User: What surface does this minibinder cover on its target, an SH2 domain-containing protein?

Target: VYLNLYPETMSSKNRISDHFIDADIYRKPWYAGGCDRKTADDALFRLNKDGAFMVRKSSGHDAQQPYTLVVFYNGRVYNIPIRYIPSTQQYALGREKKGEEHFSSISKIIENHQRNPLVLIDSQSNAKEATKLCYPVKP

Starting binder: DEEENDFNYPFAYIPTPFERALVLSYIELRREVEETGDEELQRLLEELNRIIDDYIKEDLKSYYDEDQ

Predicted starting complex, target first:
């Protein structure tokens, strides 16, 4: 946590700090932290509710993919990278591609897709599905 | 356990805003075809699916090119 103190000057200093932008992610009901992939997948399979989701830290080695959005829909669990774009300090969902949508925070990605269906195309089956992020899960 | 990267499991292709609009239209049309059985709408659905697949195929080529 960046904010540790509450004097008037310290409070102002903490508000000036840019690395405080996503300070509340760990408090979100959908943030599972360092939960590994198997635990997250199993939790969503057990719940078995379309639109169930969580965000976890990625287990991968790519520093520009710090988080993973995990979504359950129609009997499948999708593990979708959340990328960080250092040049603009923004986040993007999915693999990098031209014309992709960028967001100022992870919370904005989640809030956007709680209102607007997240469209998923299963690359193996070519199935085209859509779901809002409906049920936050923390295993 | 999770030794594999995410490419070994169901992989979600996340569309651009434009592709999203196409896919959402496809999903709505699919629902209408399922409800009505309309043969003309079925043909339209198949054509829209081919159009979307062409867009996805081109984006997949871009993925592979980036991996080079």
């Amino acid at each position: 946590v960046y904010l540790n103190l509450y004097p008037e000057t310290m409070s102002s200093k903490n508000r000036i700090s840019d690395h405080f932008i996503d300070a509340d992610i760990y408090r979100k009901p959908w943030y599972a932290g360092g939960c590994d992939r198997k635990t997250a997948d199993d939790a969503l399979f057990r719940l078995n509710k379309d639109g169930a989701f969580m965000v976890r830290k990625s287990s991968g080695h790519d520093a520009q993919q710090p988080y993973t959005l995990v979504v359950f829909y129609n009997g499948r669990v999708y593990n979708i990278p959340i990328r960080y774009i250092p040049s603009t300090q923004q986040y993007a969902l999915g693999r990098e591609k031209k014309g992709e949508e960028h967001f100022s925070s992870i919370s904005k990605i989640i809030e956007n897709h709680q209102r607007n269906p997240l469209v998923l195309i299963d690359s193996q089956s070519n199935a085209k599905e859509a779901t809002k992020l409906c049920y936050p899960v923390k295993p | 356990d999770e030794e594999e990267n995410d490419f070994n499991y169901p992989f979600a292709y996340i569309p651009t805003p434009f592709e999203r609009a196409l896919v959402l239209s496809y999903i709505e049309l699919r629902r209408e075809v399922e409800e009505t059985g309309d043969e003309e709408l079925q043909r339209l659905l198949e054509e829209l699916n081919r159009i979307i697949d062409d867009y996805i195929k081109e984006d997949l080529k871009s993925y592979y090119d980036e991996d080079q």

Advisor: The binder's opening loop runs along target strand residues Tyr78, Ile80 and Ile121. Its two helices cover the target's Val119, Ile121 and charged neighbours, including Glu101 and Lys128. All structures and binding effects here are computed from modelled interfaces, not measured.

User: The first round makes E2Q and P10D. Binder Glu2 grazes target Arg37 and Ser59, and Pro10 rests on target Arg76. Is the variant predicted to retain less affinity than the start?

Advisor: No, about the same, so the start stays. The pose shifts, with Gln2 skimming target Ser59 and Asp10 skimming target Ile121 and Ser123, which suggests an adaptable loop.

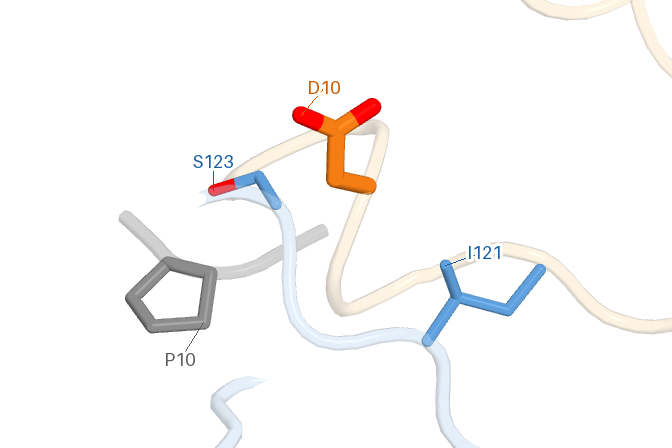
P10D, with the old side chain gray and overlaid on the new pose, the new one orange, and target Ile121 and Ser123 blue. Only one of the repeated predictions is pictured each time, with dashes for its possible hydrogen bonds; a bond that most other predictions lack is treated as absent in the text.

User: Binder Val23 touches target Val119, and Tyr63 touches target Arg95. Does V23N with Y63E lose predicted affinity?

Advisor: Yes, it does. Asn23 still meets Val119, but Glu63 hardly reaches Arg95. A polar group on a hydrophobic patch or the missing ring could be responsible.

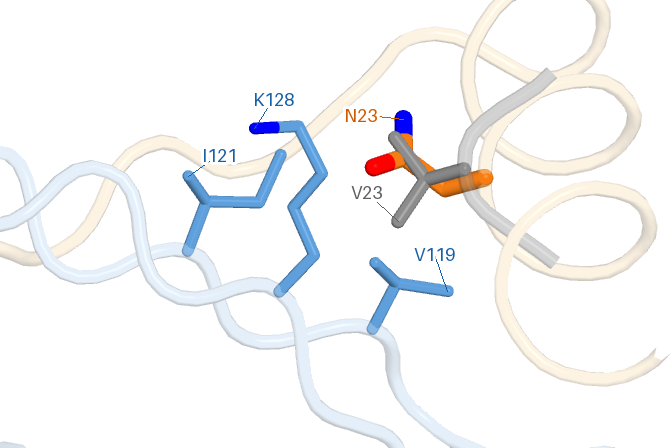
V23N beside target Val119, Ile121 and Lys128.

User: Binder Glu19 forms a salt bridge with target Lys97, while Leu44 has no lasting target contact. Briefly: E19Q plus L44M, and binding?

Advisor: Predicted binding improves, making this the best design so far. Neither new side chain holds the target and the bridge disappears, so the contacts don't explain the gain.

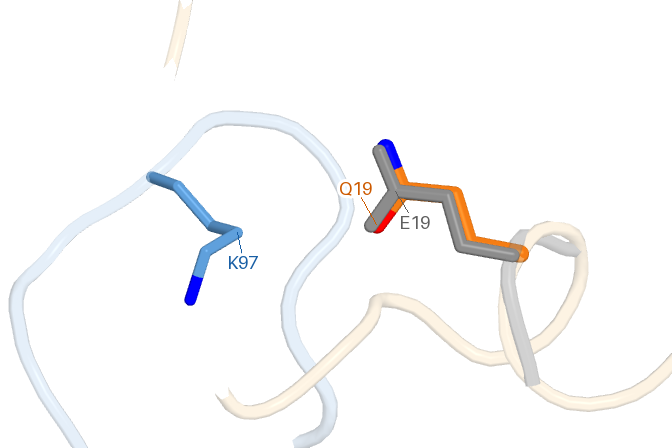
E19Q beside target Lys97.

User: Binder Phe7 has no stable partner, and Phe11 pairs backbones with target Ser123. Does the F7D, F11T variant retain less modelled affinity?

Advisor: No, it holds more, and both substitutions carry forward. Asp7 forms salt bridges with target Arg37 and Arg56, plus nearby hydrogen bonds. Thr11 keeps the pairing, touches target Tyr78 and bonds to Asn79. Either set of contacts may help.

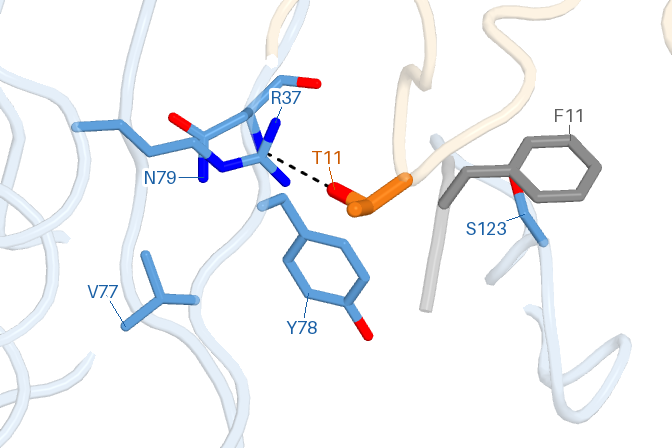
F11T among target Tyr78, Asn79 and Ser123.

User: Binder Asp6 bonds through its backbone to target Arg37 and Ser59, and Tyr13 lies against target Lys97 and Ile121. Do D6P and Y13F cost affinity in the prediction?

Advisor: Yes, they do. Phe13 keeps those contacts, but Pro6 disengages and neighbouring Asp7 loses target Arg56 and Ser59. Proline, rigid and lacking an amide hydrogen, may distort the loop.

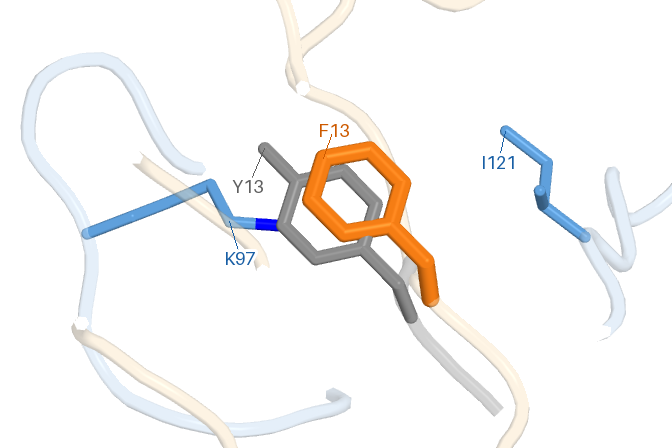
Y13F against target Lys97 and Ile121.

User: E3G replaces the binder's unengaged Glu3, and D6F replaces that same Asp6. Briefly, the effect on binding?

Advisor: Essentially none is predicted, and neither is kept. Gly3 stays free and Phe6 only brushes target Arg37 and Ser59, so Asp6's bonds appear dispensable.

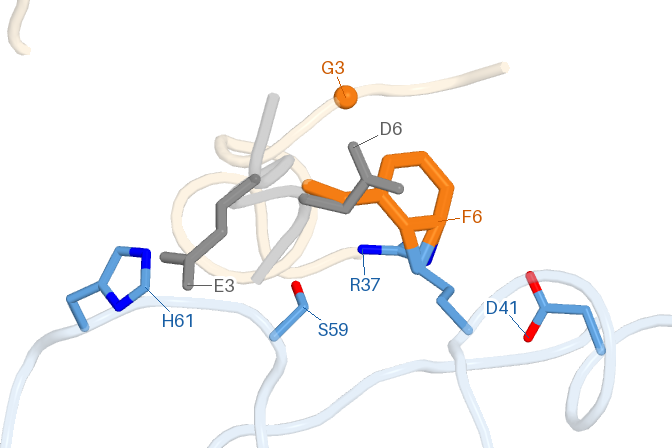
D6F and E3G with target Arg37, Asp41 and Ser59.

User: E3Q changes the free Glu3, and T11K changes the threonine touching target Tyr78, Asn79 and Ser123. Is less affinity expected?

Advisor: No, more, and this becomes the best design so far. Gln3 grazes target Arg37, and Lys11 keeps only the backbone bonds to Ser123. Binder Tyr9 now meets Arg37 and hydrogen-bonds to target Asp41, so the loop may sit better, although Asp6 and Asp7 give up contacts.

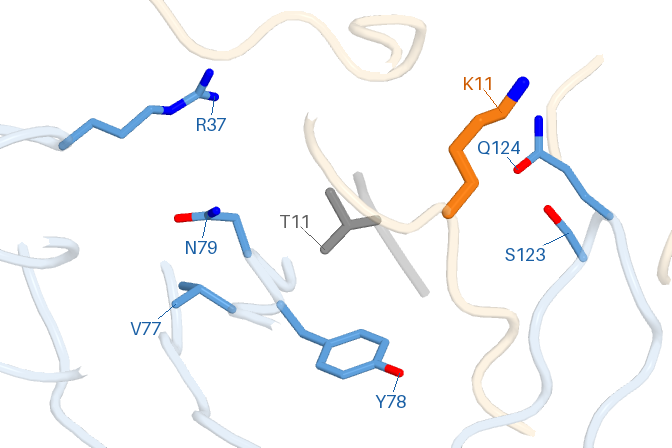
T11K near target Tyr78, Asn79 and Ser123.

User: Binder Lys11 bonds to target Ser123, and Ala12 sits on target Tyr78. Does K11N with A12Y lose computed affinity?

Advisor: Yes, some is lost. Asn11 keeps the bonds and Tyr12 spreads from target Tyr78 to Pro81, but the pose moves and binder Tyr9 lets go. The larger ring may displace the loop.

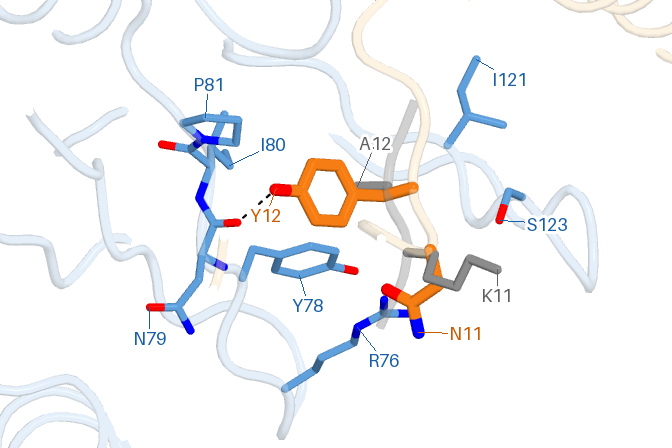
A12Y and K11N with target Tyr78, Ile80, Pro81 and Ser123.

User: Binder Tyr26 lies against target Lys128, while Asp53 forms a salt bridge with it and touches target Asn126. Briefly: Y26S plus D53T?

Advisor: Predicted binding is greatly impaired. Ser26 loses contact, Thr53 scarcely reaches, and binder Asn49 loses its hydrogen bond to Lys128. Dismantling that lysine's surroundings is the likely cause.

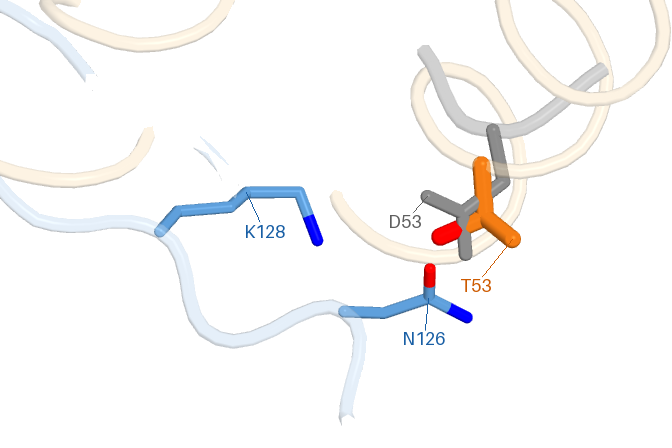
D53T beside target Asn126 and Lys128.

User: Y9K and K11P replace the binder residues holding target Arg37, Asp41 and Ser123. Does this variant retain less predicted affinity?

Advisor: Yes, far less. Lys9 finds no stable partner, Pro11 meets target Arg95 but loses backbone pairing with Ser123, and binder Pro10 leaves its strand contacts. The loop probably becomes unseated.

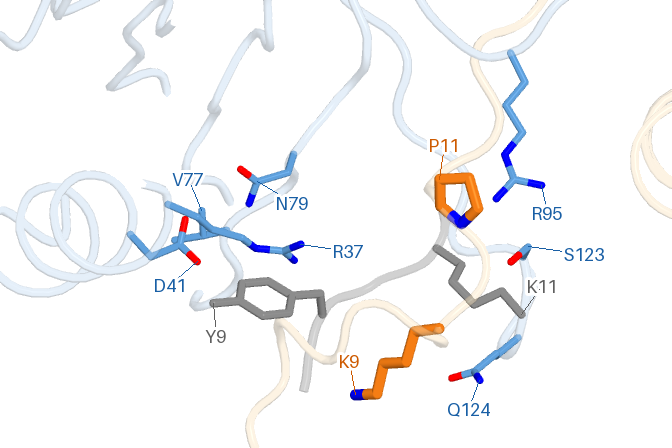
K11P and Y9K with target Arg37, Asp41, Arg95 and Ser123.

User: Binder Tyr9 bonds to target Asp41, and Pro15 rests on target Val119. Are Y9F and P15I expected to lose affinity?

Advisor: Yes, a great deal. Phe9 keeps target Arg37 but, lacking a hydroxyl, drops Asp41, while Ile15 still touches Val119. The lost bond or proline's lost rigidity could matter.

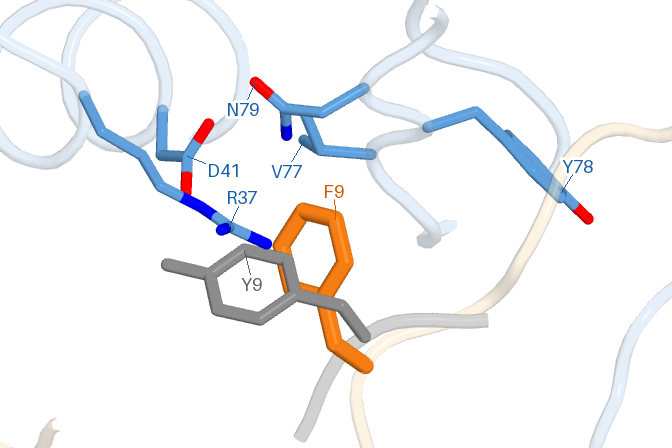
Y9F near target Arg37 and Asp41.

User: Binder Ala12 touches target Tyr78, and Tyr13 touches target Lys97 and Ile121. In short, what do A12T and Y13F do?

Advisor: They sharply weaken modelled binding. The pose shifts, Thr12 moves to target Ile80, Phe13 leaves Lys97, and binder Tyr9 detaches. Crowding at position 12 is plausible, though the missing hydroxyl may contribute.

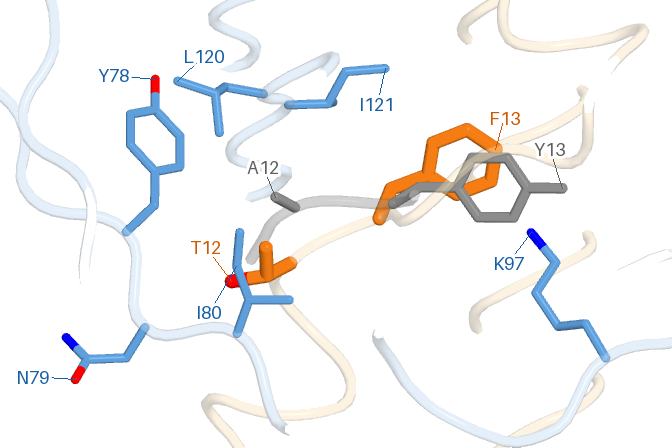
Y13F and A12T with target Tyr78, Ile80, Lys97 and Ile121.

User: Binder Lys11 pairs with target Ser123, and Ile56 covers target Ile121. Do K11F and I56F leave less predicted affinity?

Advisor: Yes, much less. Both phenylalanines make only glancing contact, and binder Tyr9 loses target Asp41. The rings seem to fit these sites poorly.

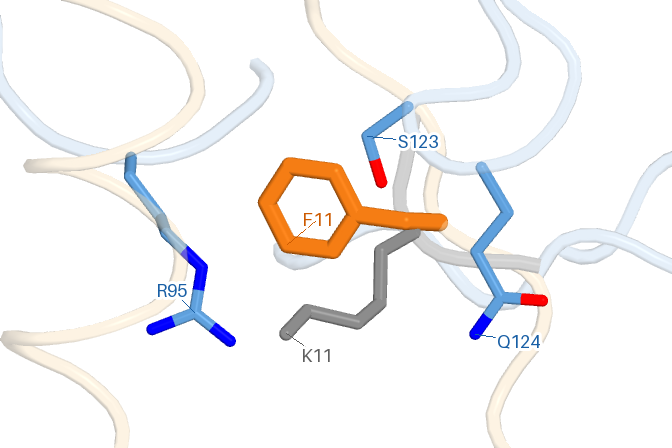
K11F near target Arg95, Ser123 and Gln124.

User: Binder Asn49 and Asp53 both make polar bonds to target Lys128. Does N49I with D53S lose affinity in the model?

Advisor: Yes, heavily. Ile49 touches the lysine but cannot hydrogen-bond through its side chain, and Ser53 hardly reaches it. The positive charge probably needs polar partners.

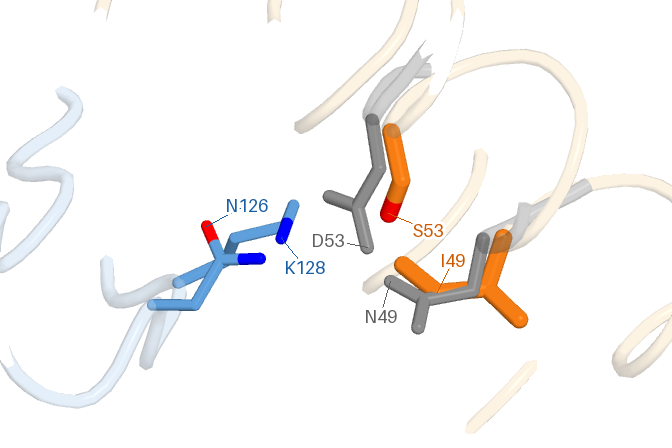
D53S and N49I beside target Asn126 and Lys128.

User: Binder Gln3 grazes target Arg37, while Arg20 bridges to target Glu101 and touches Val119. Briefly: Q3W plus R20T, and binding?

Advisor: It is predicted to weaken. Trp3 reaches target Asn79, and Thr20 keeps Val119 but loses the salt bridge, a plausible source of the cost.

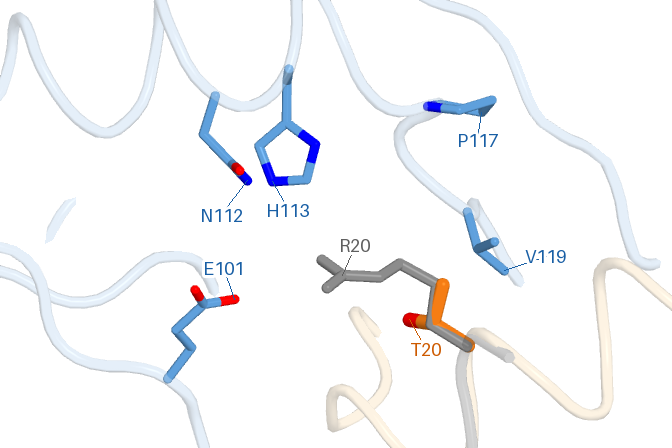
R20T near target Glu101 and Val119.

User: Binder Glu4 forms a salt bridge with target Arg95, and Tyr64 touches target Arg95 and Ser123. Does the E4Y, Y64I variant retain less computed affinity?

Advisor: No, about the same, and it is not adopted. Ile64 disengages while Tyr4 settles on target Lys38 and Asp41. New backbone bonds to target Arg76 and Val77 may offset the losses, which include binder Tyr9's hydrogen bond.

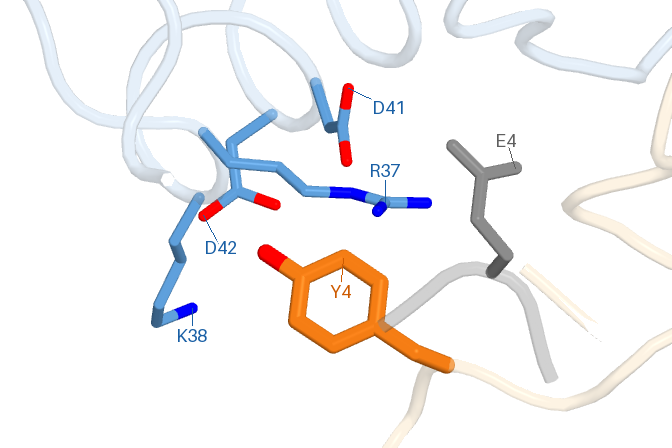
E4Y near target Lys38 and Asp41, with the old binder overlaid on the new pose.

User: Binder Ala12 sits on target Tyr78, and Leu60 on target Ser123. Do A12E and L60F lose predicted affinity?

Advisor: Yes, by a large margin. Glu12 adds target Asn79 and Ile80, and Phe60 keeps Ser123, but the pose shifts and binder Tyr9 detaches. Bulk at position 12 again looks disruptive.

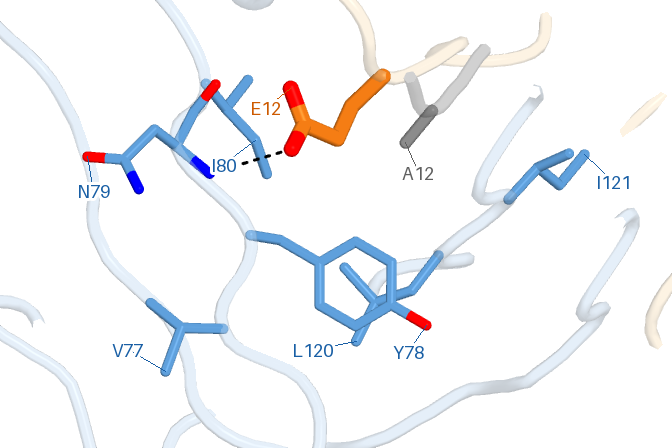
A12E against target Tyr78, Asn79 and Ile80.

User: Binder Lys11 and Leu60 both contact target Ser123. Briefly: K11P plus L60I?

Advisor: Modelled binding is impaired. Both new residues keep those contacts, backbone pairing included, but binder Tyr9 loses target Asp41 and Pro10 loses target Val77. Proline may strain the preceding loop.

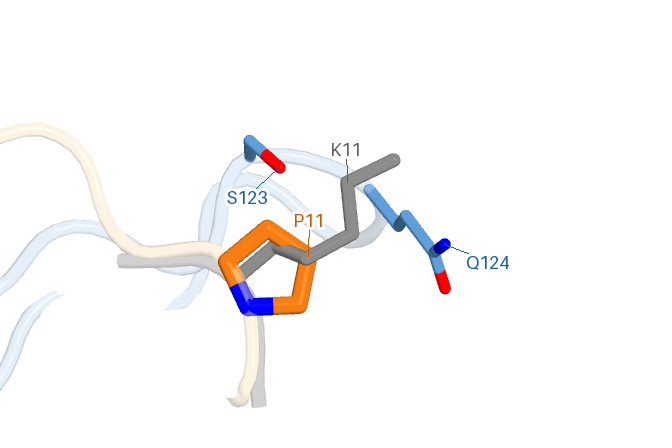
K11P beside target Ser123 and Gln124.

User: Which design comes out best overall?

Advisor: The one from round seven, carrying E3Q, F7D, F11K, E19Q and L44M. It is predicted to bind far better than the start, with a confidently modelled interface.

Its sequence: DEQENDDNYPKAYIPTPFQRALVLSYIELRREVEETGDEELQRMLEELNRIIDDYIKEDLKSYYDEDQ

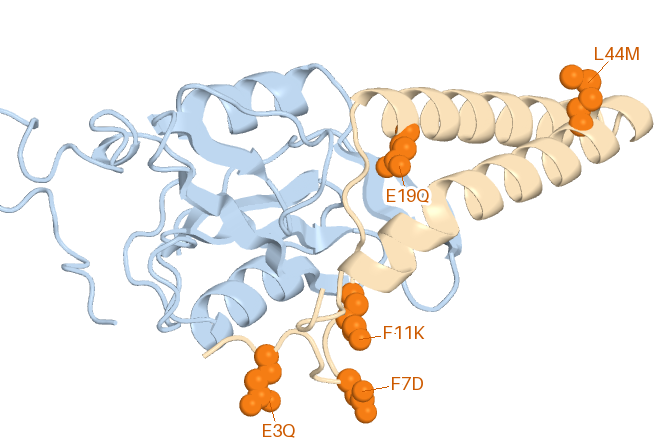
The final complex, with the target pale blue, the binder pale orange and the changed side chains as orange spheres.

User: What does this target want from a binder?

Advisor: The predictions favor a loop lying closely along the target's strands. That means binder Tyr9 at target Arg37 and Asp41, a small residue at position 12, and backbone pairing from positions 11 and 13 to target Ser123 and Ile121. The best design has lysine at 11, aspartate at 7 and neutral glutamine at 19, though its contacts don't establish why.

On the helices, they favor binder Tyr26, Asn49 and Asp53 surrounding target Lys128 with a ring, a hydrogen-bond acceptor and a negative charge. They also favor binder Arg20 opposite target Glu101, aliphatic Val23 and Ile56 over the target's Val119 and Ile121 patch, and aromatic Tyr63 against target Arg95.

They disfavor enlarging position 12, placing proline at 6 or 11, and stripping Lys128 of its partners. Because the substitutions come in pairs, each single-position preference remains an inference.